The binder covers a surface of 50S ribosomal protein L18, from the Elliptochloris clade, that is made mostly of loops, with a stretch of helix alongside. Lysines and arginines make it strongly basic, and among them lies a hydrophobic patch of tryptophan, phenylalanine and leucine.

Target sequence: MRKLPPVSKPYHLYVWFSNKNVSSQIVRKADGYTIVAASTAERAVREGLEKTADVRAAGRVGEVLAQRATAAEIPAVHWIRKRGQRFHGKVKEFITSMRAAGLPLN

Starting binder: SVEAYKREALDMMLDVLKAMGSEELLKIFRENKGDIKKLRKKLLKAVKTPEEREYFDIIASFMEDYEYAEALAAQ

Co-folded model of the target and the binder:
């Protein structure tokens, strides 16, 4: 049986938060390959941040992921929400910052 | 399942609508969530600011998912 979501949305966004970091990746649905990722665990990403797991850090990671996605020619991403995530706080900041940096949802 | 997917799409729309802070838009959602085409038209007509339009664009991606699931169920 063909799985959801539709094949016309081949790039899947995952975002997750730990006590220490904000992390994200874009996965190609067809084969599960991670095309790009961004995390405050990376020195280049956390540079200039006072904290690595707060709302501001989530926005930074969203911006960086969008830049990397654009460089990889990913036109849009389908957000796969982890159970319990709500469009508020860190999640909201991540998504809105990512979109503001040029990577839309589809 | 198709029905679980449709419920998830509606829940994602509701989450974004709550973040918009508009009781008018929430009322439109509650009254029309059974008819996605009507919901889309009424929400688009009611959004007035660039900020509201940005959130609507996010919501619209989940409306597409719901519509896709409806089409699958109808086959």
């Amino acid at each position: 049986m063909r799985k959801l979501p539709p094949v016309s949305k081949p790039y899947h966004l995952y975002v997750w938060f730990s006590n220490k970091n904000v992390s994200s990746q874009i996965v190609r649905k067809a084969d599960g390959y991670t095309i790009v990722a961004a995390s405050t665990a990376e020195r280049a990403v956390r540079e200039g941040l006072e904290k690595t797991a707060d709302v501001r850090a989530a926005g930074r990671v969203g911006e960086v992921l969008a830049q990397r996605a654009t460089a990889a020619e990913i036109p849009a991403v389908h957000w796969i929400r982890k159970r319990g995530q709500r469009f508020h706080g860190k999640v909201k900041e991540f998504i809105t910052s990512m979109r503001a940096a040029g990577l839309p949802l589809n | 399942s198709v029905e679980a997917y449709k419920r998830e799409a509606l829940d994602m729309m509701l989450d974004v609508l709550k973040a918009m802070g508009s009781e008018e838009l929430l009322k439109i959602f509650r009254e029309n969530k059974g008819d996605i085409k009507k919901l889309r038209k009424k929400l688009l007509k009611a959004v007035k600011t660039p900020e509201e339009r940005e959130y609507f664009d996010i919501i619209a991606s989940f409306m597409e998912d719901y519509e896709y699931a409806e089409a699958l169920a109808a086959q």

All structures and binding effects described here are predicted by computation, and none is measured at the bench.

The 75-residue minibinder starts with helices 1 and 4 against the target. On helix 1, Glu8, Asp11 and Asp15 form salt bridges with target Arg81, Met12 rests on target Trp79 and Arg81, and Val16 and Ala19 cover target Phe87. From helix 4, Tyr55, Ile58 and Phe62 join the hydrophobic contact, while Glu64 and Asp65 pair with target Lys9. Each mutant is made from the best design so far, the incumbent, and judged against it.

## Mutant 1: position 11

With p.Asp11Ser, in helix 1, predicted binding is greatly reduced. The aspartate bridges target Arg81 and Arg86, whereas the serine mutant cannot be placed reliably on the target. A short, neutral hydroxyl is probably a poor stand-in for a carboxylate between these arginines.

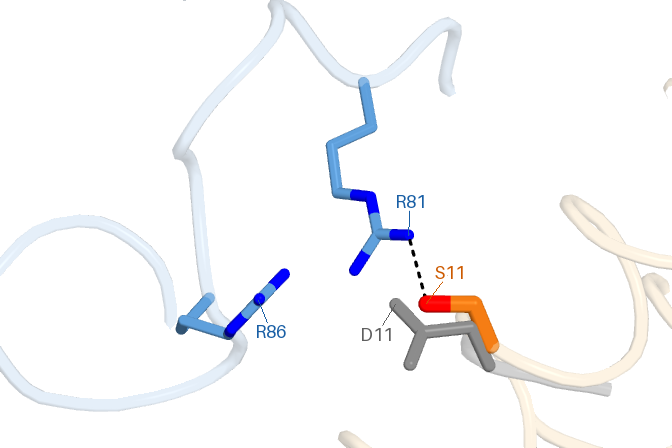
Binder p.Asp11Ser is shown with target Arg81 and Arg86, with the old side chain gray, the new one orange and target residues blue. Dashes in these pictures mark polar contacts in a single prediction; the text goes by what most predictions agree on, which may be fewer bonds.

## Mutant 2: positions 16, 57 and 62

Combining p.Val16Thr in helix 1 with p.Asp57Asn and p.Phe62Met in helix 4 gives a far poorer predicted binder. In the incumbent, Val16 lies against target Phe87, Phe62 meets target Trp79, and Asp57 only grazes target Arg99. The mutant has no dependable docking. Added polarity and a lost ring may spoil the hydrophobic contact, but the substitutions cannot be judged separately.

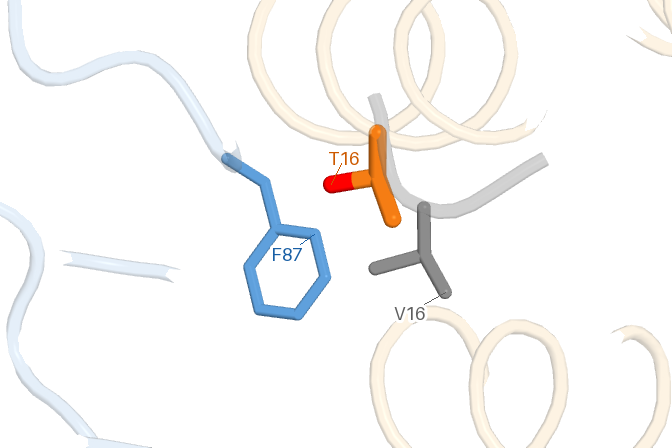
Binder p.Val16Thr is shown beside target Phe87.

## Mutant 3: positions 1, 15 and 65

The mutant carrying p.Ser1Leu, p.Asp15Glu and p.Asp65Ala ranks far worse. The binder's terminal Ser1 hardly reaches target Leu4, but its Asp15 pairs with target Arg81 and hydrogen-bonds to the backbone of target Phe87, and its Asp65 pairs with target Lys9. Lengthening one acid and removing the other could each be costly, though no trustworthy complex emerges to tell us.

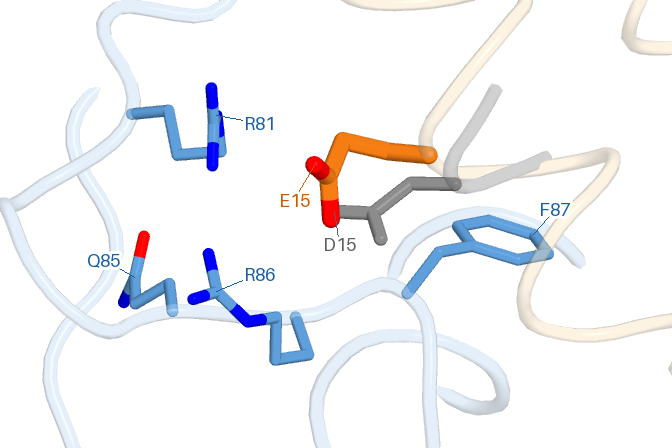
Binder p.Asp15Glu is shown with target Arg81, Gln85, Arg86 and Phe87.

## Mutant 4: position 8

A charge reversal in helix 1, p.Glu8Lys, reduces predicted binding. The glutamate's salt bridge to target Arg81 goes, and the lysine finds no lasting partner, plausibly because this basic surface repels it. Binder Tyr55 gains a hydrogen bond to target Lys92, but the binder's Tyr5, Phe62 and Glu64 let go of target Pro5, Trp79 and Lys9, respectively.

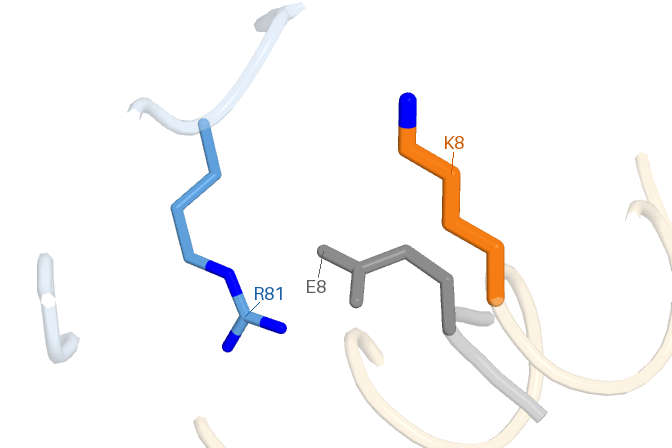
Binder p.Glu8Lys is shown beside target Arg81.

## Mutant 5: position 55

With p.Tyr55Asp, in helix 4, the design is predicted to bind worse. The tyrosine leans on target Phe87, while the aspartate merely brushes target Lys92. Salt bridges from binder Asp11 to target Arg86 and from binder Glu54 to target Arg99 disappear, and binder Lys18 comes near the like charge of Arg86. In this orientation, an acid apparently cannot make up for the ring's packing.

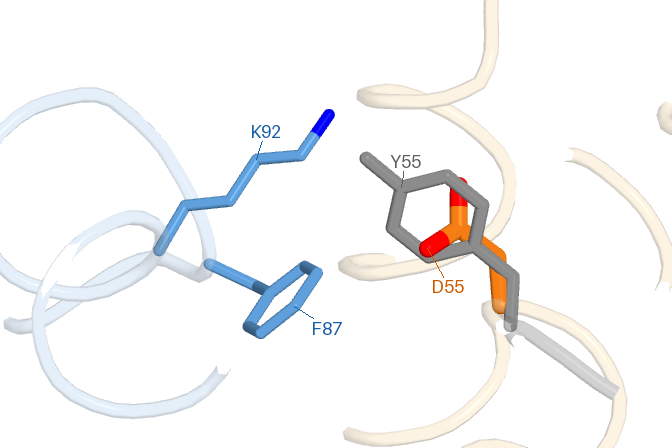
Binder p.Tyr55Asp is shown with target Phe87 and Lys92.

## Mutant 6: positions 8, 11 and 62

Together, p.Glu8Trp, p.Asp11Glu and p.Phe62Tyr sharply reduce predicted binding. They alter acids that hold target Arg81 and Arg86, as well as the ring that meets target Trp79, and the binder's placement becomes uncertain. Every replacement is larger than the original, so crowding is a possible cause, as is the lost charge at position 8.

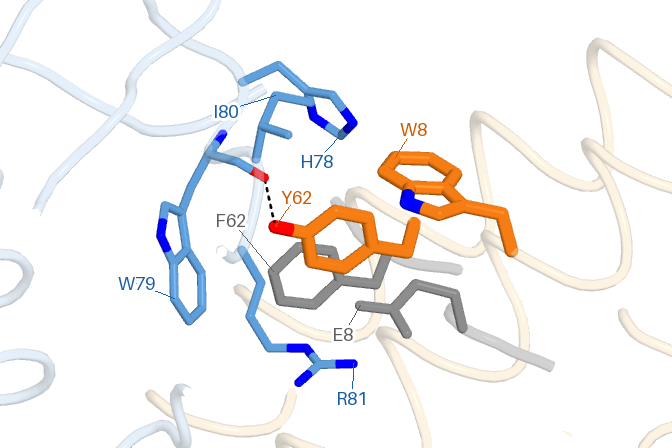
Binder p.Phe62Tyr and p.Glu8Trp are shown with target His78, Trp79, Ile80 and Arg81.

## Mutant 7: position 61

Predicted binding is improved by p.Ser61Gln, in helix 4, and this mutant becomes the incumbent. The serine makes a backbone hydrogen bond with target Lys9 and touches target Leu105 and Asn106. Glutamine instead lies along target His78 and Trp79, hydrogen-bonding to the histidine and to the tryptophan's backbone. Its longer reach and terminal amide probably make this possible.

The binder also shifts. Its Met12 gains packing on target Arg86 and Phe87, its Asp11 settles against Arg86, and its Glu8 and Asp11 give up their salt bridges to target Arg81.

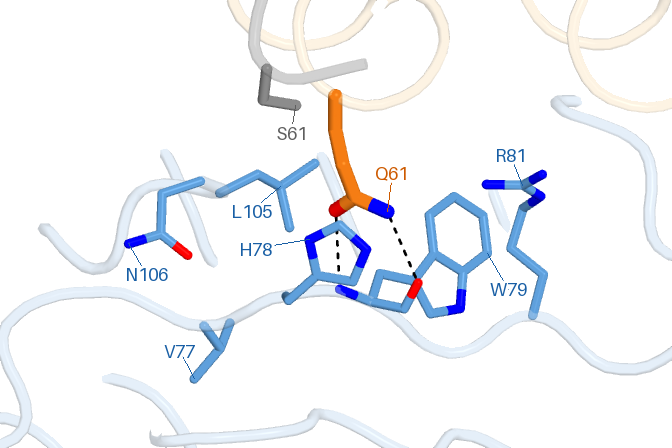
Binder p.Ser61Gln is shown with target His78, Trp79, Leu105, Asn106 and nearby residues.

## Mutant 8: position 12

The helix 1 substitution p.Met12Ala ranks far worse than the new incumbent. Methionine nestles among target Trp79, Arg81, Arg86 and Phe87, whereas alanine scarcely reaches Arg86, and the binder docks differently. The long, flexible side chain seems to fill a space between aromatic rings and arginine stems that a methyl group cannot.

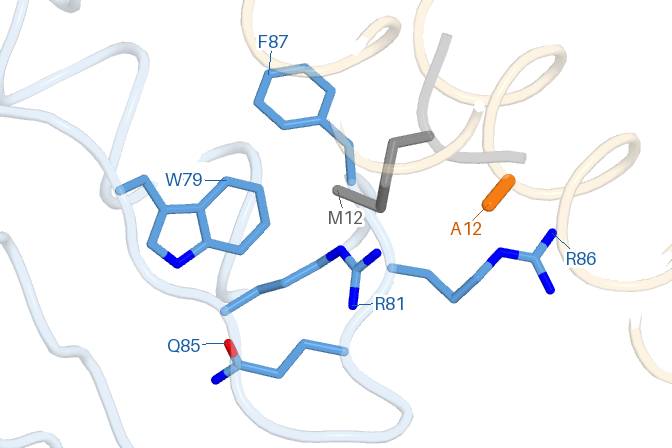
Binder p.Met12Ala is shown with target Trp79, Arg81, Gln85, Arg86 and Phe87.

## Mutant 9: position 11

On the Gln61 background, p.Asp11Ser makes a much poorer predicted binder. Here the aspartate rests against target Arg86, which serine only skims, and new packing between binder Tyr55 and target Lys92 does not compensate. The contact change is small for so large a penalty, so the lost negative charge may matter too.

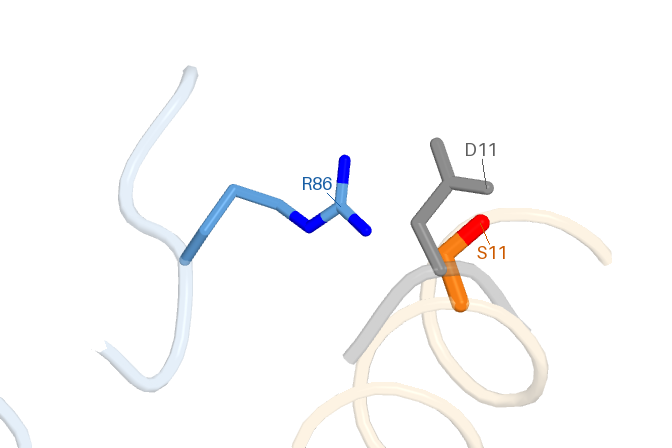
Binder p.Asp11Ser is shown beside target Arg86.

## Mutant 10: position 58

Predicted binding is greatly reduced by p.Ile58Tyr, in helix 4. The isoleucine fits against target Phe87 and Arg99, and with tyrosine no convincing arrangement is found. A long, rigid ring with a polar tip is probably too bulky for a site that suits a compact aliphatic group.

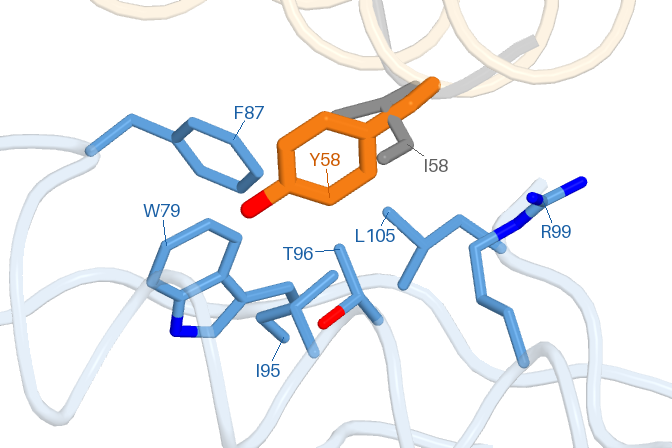
Binder p.Ile58Tyr, laid onto the incumbent's pose, is shown with target Trp79, Phe87, Ile95, Thr96, Arg99 and Leu105.

## Mutant 11: positions 9, 19 and 22

With p.Ala9Val and p.Ala19Glu in helix 1 and p.Ser22Asp in the following loop, the design ranks better, and all three are carried forward. Beforehand, binder Ala9 and Ala19 just graze target Arg81 and Lys92, respectively, and Ser22 has no stable partner. None of the new side chains holds a steady contact, while the binder shifts and its Asp11 leaves target Arg86. Extra negative charge may suit the basic target, but the contacts do not explain the gain, and no single substitution can claim it.

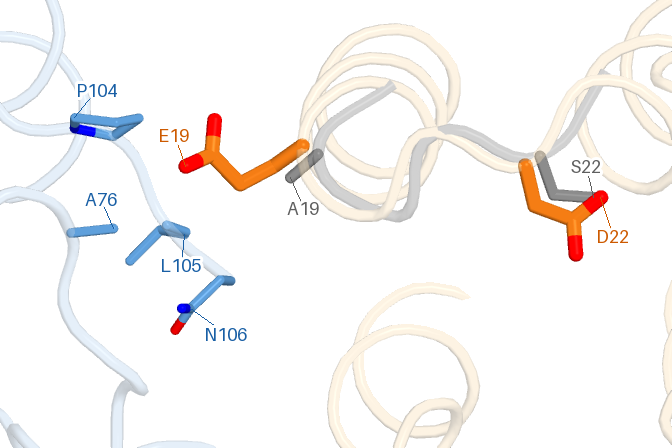
Binder p.Ala19Glu and p.Ser22Asp are shown with target Ala76, Pro104, Leu105 and Asn106, the old binder laid onto the new pose.

## Mutant 12: position 47

The loop mutant p.Val47Ile is predicted to bind far worse. Neither side chain engages the target steadily, yet the binder moves. Its Ile58 loses target Leu105, while its Asp15, Glu51 and Tyr55 pick up target Arg99, Val7 and Asn106, respectively. The effect is presumably indirect, and the contacts leave its cause open.

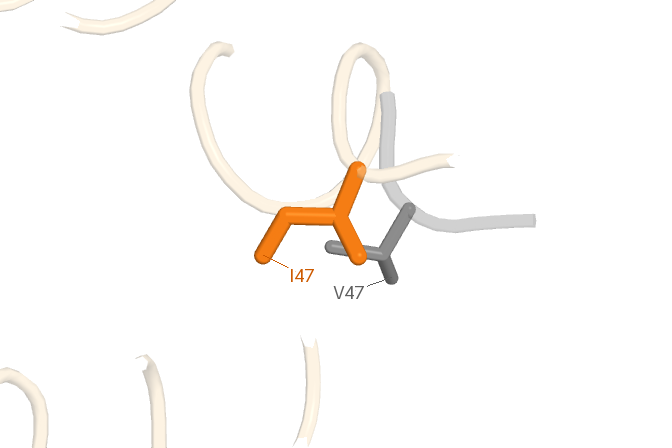
Binder p.Val47Ile is shown with no target residue close enough to draw.

## Mutant 13: position 54

Shortening a helix 4 acid with p.Glu54Asp greatly reduces predicted binding. The glutamate has no persistent contact in this incumbent, and the aspartate only brushes target Lys9 and His78 as the binder shifts and brings its Asp65 against target Arg86. Aspartate's lower helix propensity could contribute, but the contacts offer no clear reason.

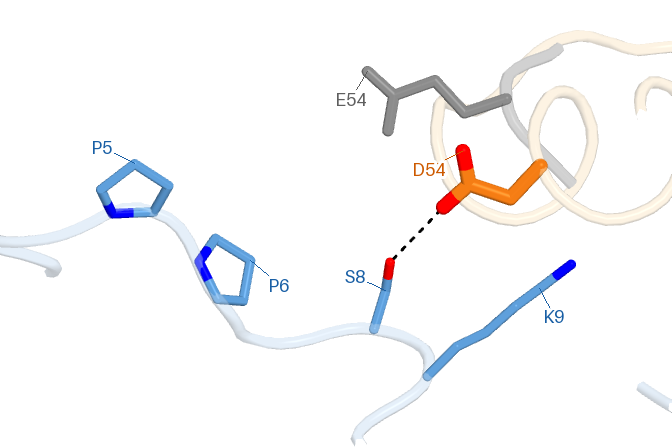
Binder p.Glu54Asp is shown with target Pro5, Pro6, Ser8 and Lys9.

## Mutant 14: position 8

The helix 1 mutant p.Glu8Arg ranks far worse. Although the glutamate has no fixed partner at this stage, replacing it leaves the binder without a credible placement. As with lysine earlier, a positive charge here is probably unwelcome so near a basic surface.

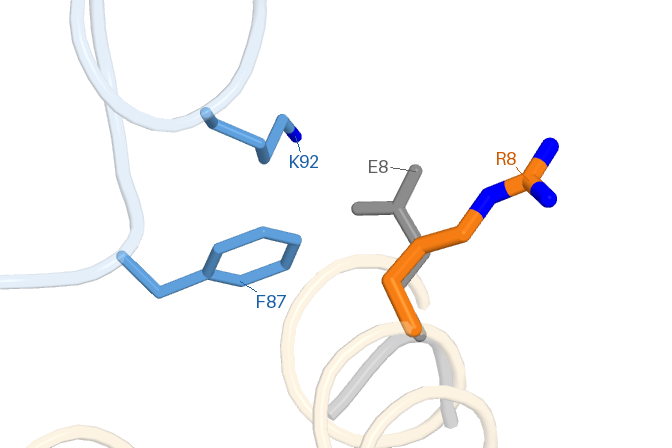
Binder p.Glu8Arg, laid onto the incumbent's pose, is shown with target Phe87 and Lys92.

## Mutant 15: position 55

Made on the current incumbent, p.Tyr55Asp gives a better predicted binder and is kept. By now the tyrosine has no steady hold on the target, whereas the aspartate lies against target Lys9 and makes a backbone hydrogen bond with it. The binder shifts, bringing its Val16 and Glu19 onto target Leu105. The same substitution ranks worse in mutant 5, where it sacrifices packing on target Phe87. The likely difference is that here the ring has no such contact to lose.

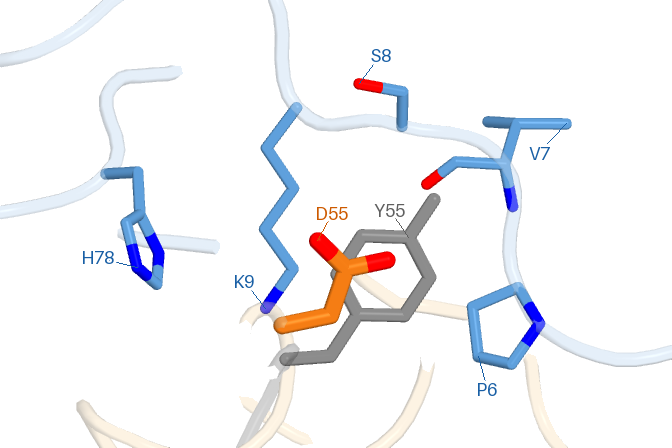
Binder p.Tyr55Asp is shown with target Pro6, Val7, Ser8, Lys9 and His78, the old binder laid onto the new pose.

## Mutant 16: position 61

With p.Gln61Val, predicted binding is much reduced. Glutamine now rests on target Arg81, as does valine, so the visible differences lie elsewhere. The binder's Glu19 and Ile58 lose target Leu105, with Ile58 moving onto target Trp79. Binder Asp55 trades its backbone hydrogen bond with target Lys9 for a salt bridge, and binder Glu54 also meets that lysine. A short, beta-branched residue may seat helix 4 less well than glutamine does.

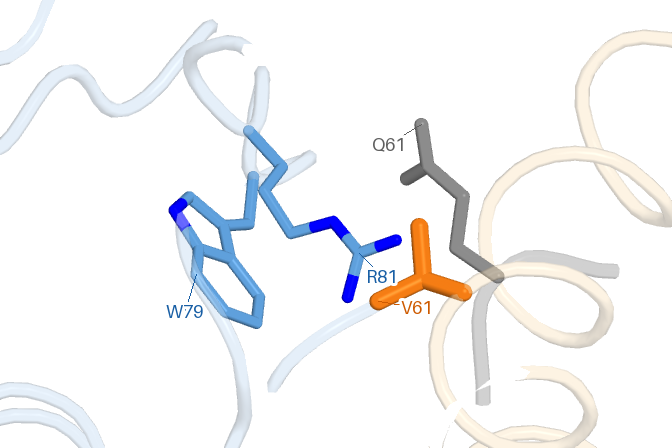
Binder p.Gln61Val is shown with target Trp79 and Arg81.

## The resulting design

The best design is mutant 15, which carries p.Ala9Val, p.Ala19Glu, p.Ser22Asp, p.Tyr55Asp and p.Ser61Gln. It ranks far better than the start, and its interface is predicted with confidence.

Final binder: SVEAYKREVLDMMLDVLKEMGDEELLKIFRENKGDIKKLRKKLLKAVKTPEEREDFDIIAQFMEDYEYAEALAAQ

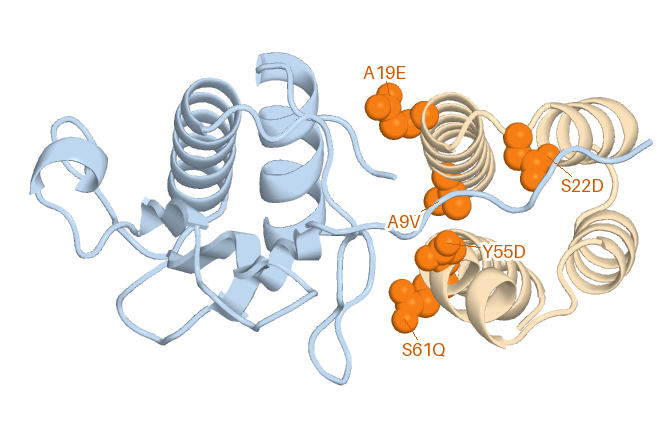
The whole final complex is shown with the target pale blue, the binder pale orange and side chains that differ from the start as orange spheres.

## What this target wants

The predictions favor nonpolar side chains over the target's hydrophobic patch. In the final model, binder Met12 covers target Phe87, Val16 and Ile58 meet target Leu105, and Phe62 touches both of these as well as target Trp79. Position 12 appears to need a long hydrophobic chain and position 58 a compact one. At position 61, glutamine is preferred to serine or valine.

Around that center they favor acids. Binder Glu8, Asp15, Asp22, Glu54 and Asp65 pair with target Lys92, Arg99, Arg2, Lys29 and Arg81, respectively. Binder Asp55 engages target Lys9, and Glu19 lies against the target's C-terminal residues. The backbone of target Phe87 offers hydrogen bonds, taken up by binder Tyr5 and Asp65. Many of these partners differ from those at the start, so a substitution has to be judged in the current orientation, as position 55 shows.

The predictions argue against a positive charge at binder position 8, serine at 11, alanine at 12, tyrosine at 58 and valine at 61. They also favor keeping Val47 and Glu54, where even conservative substitutions rank far worse.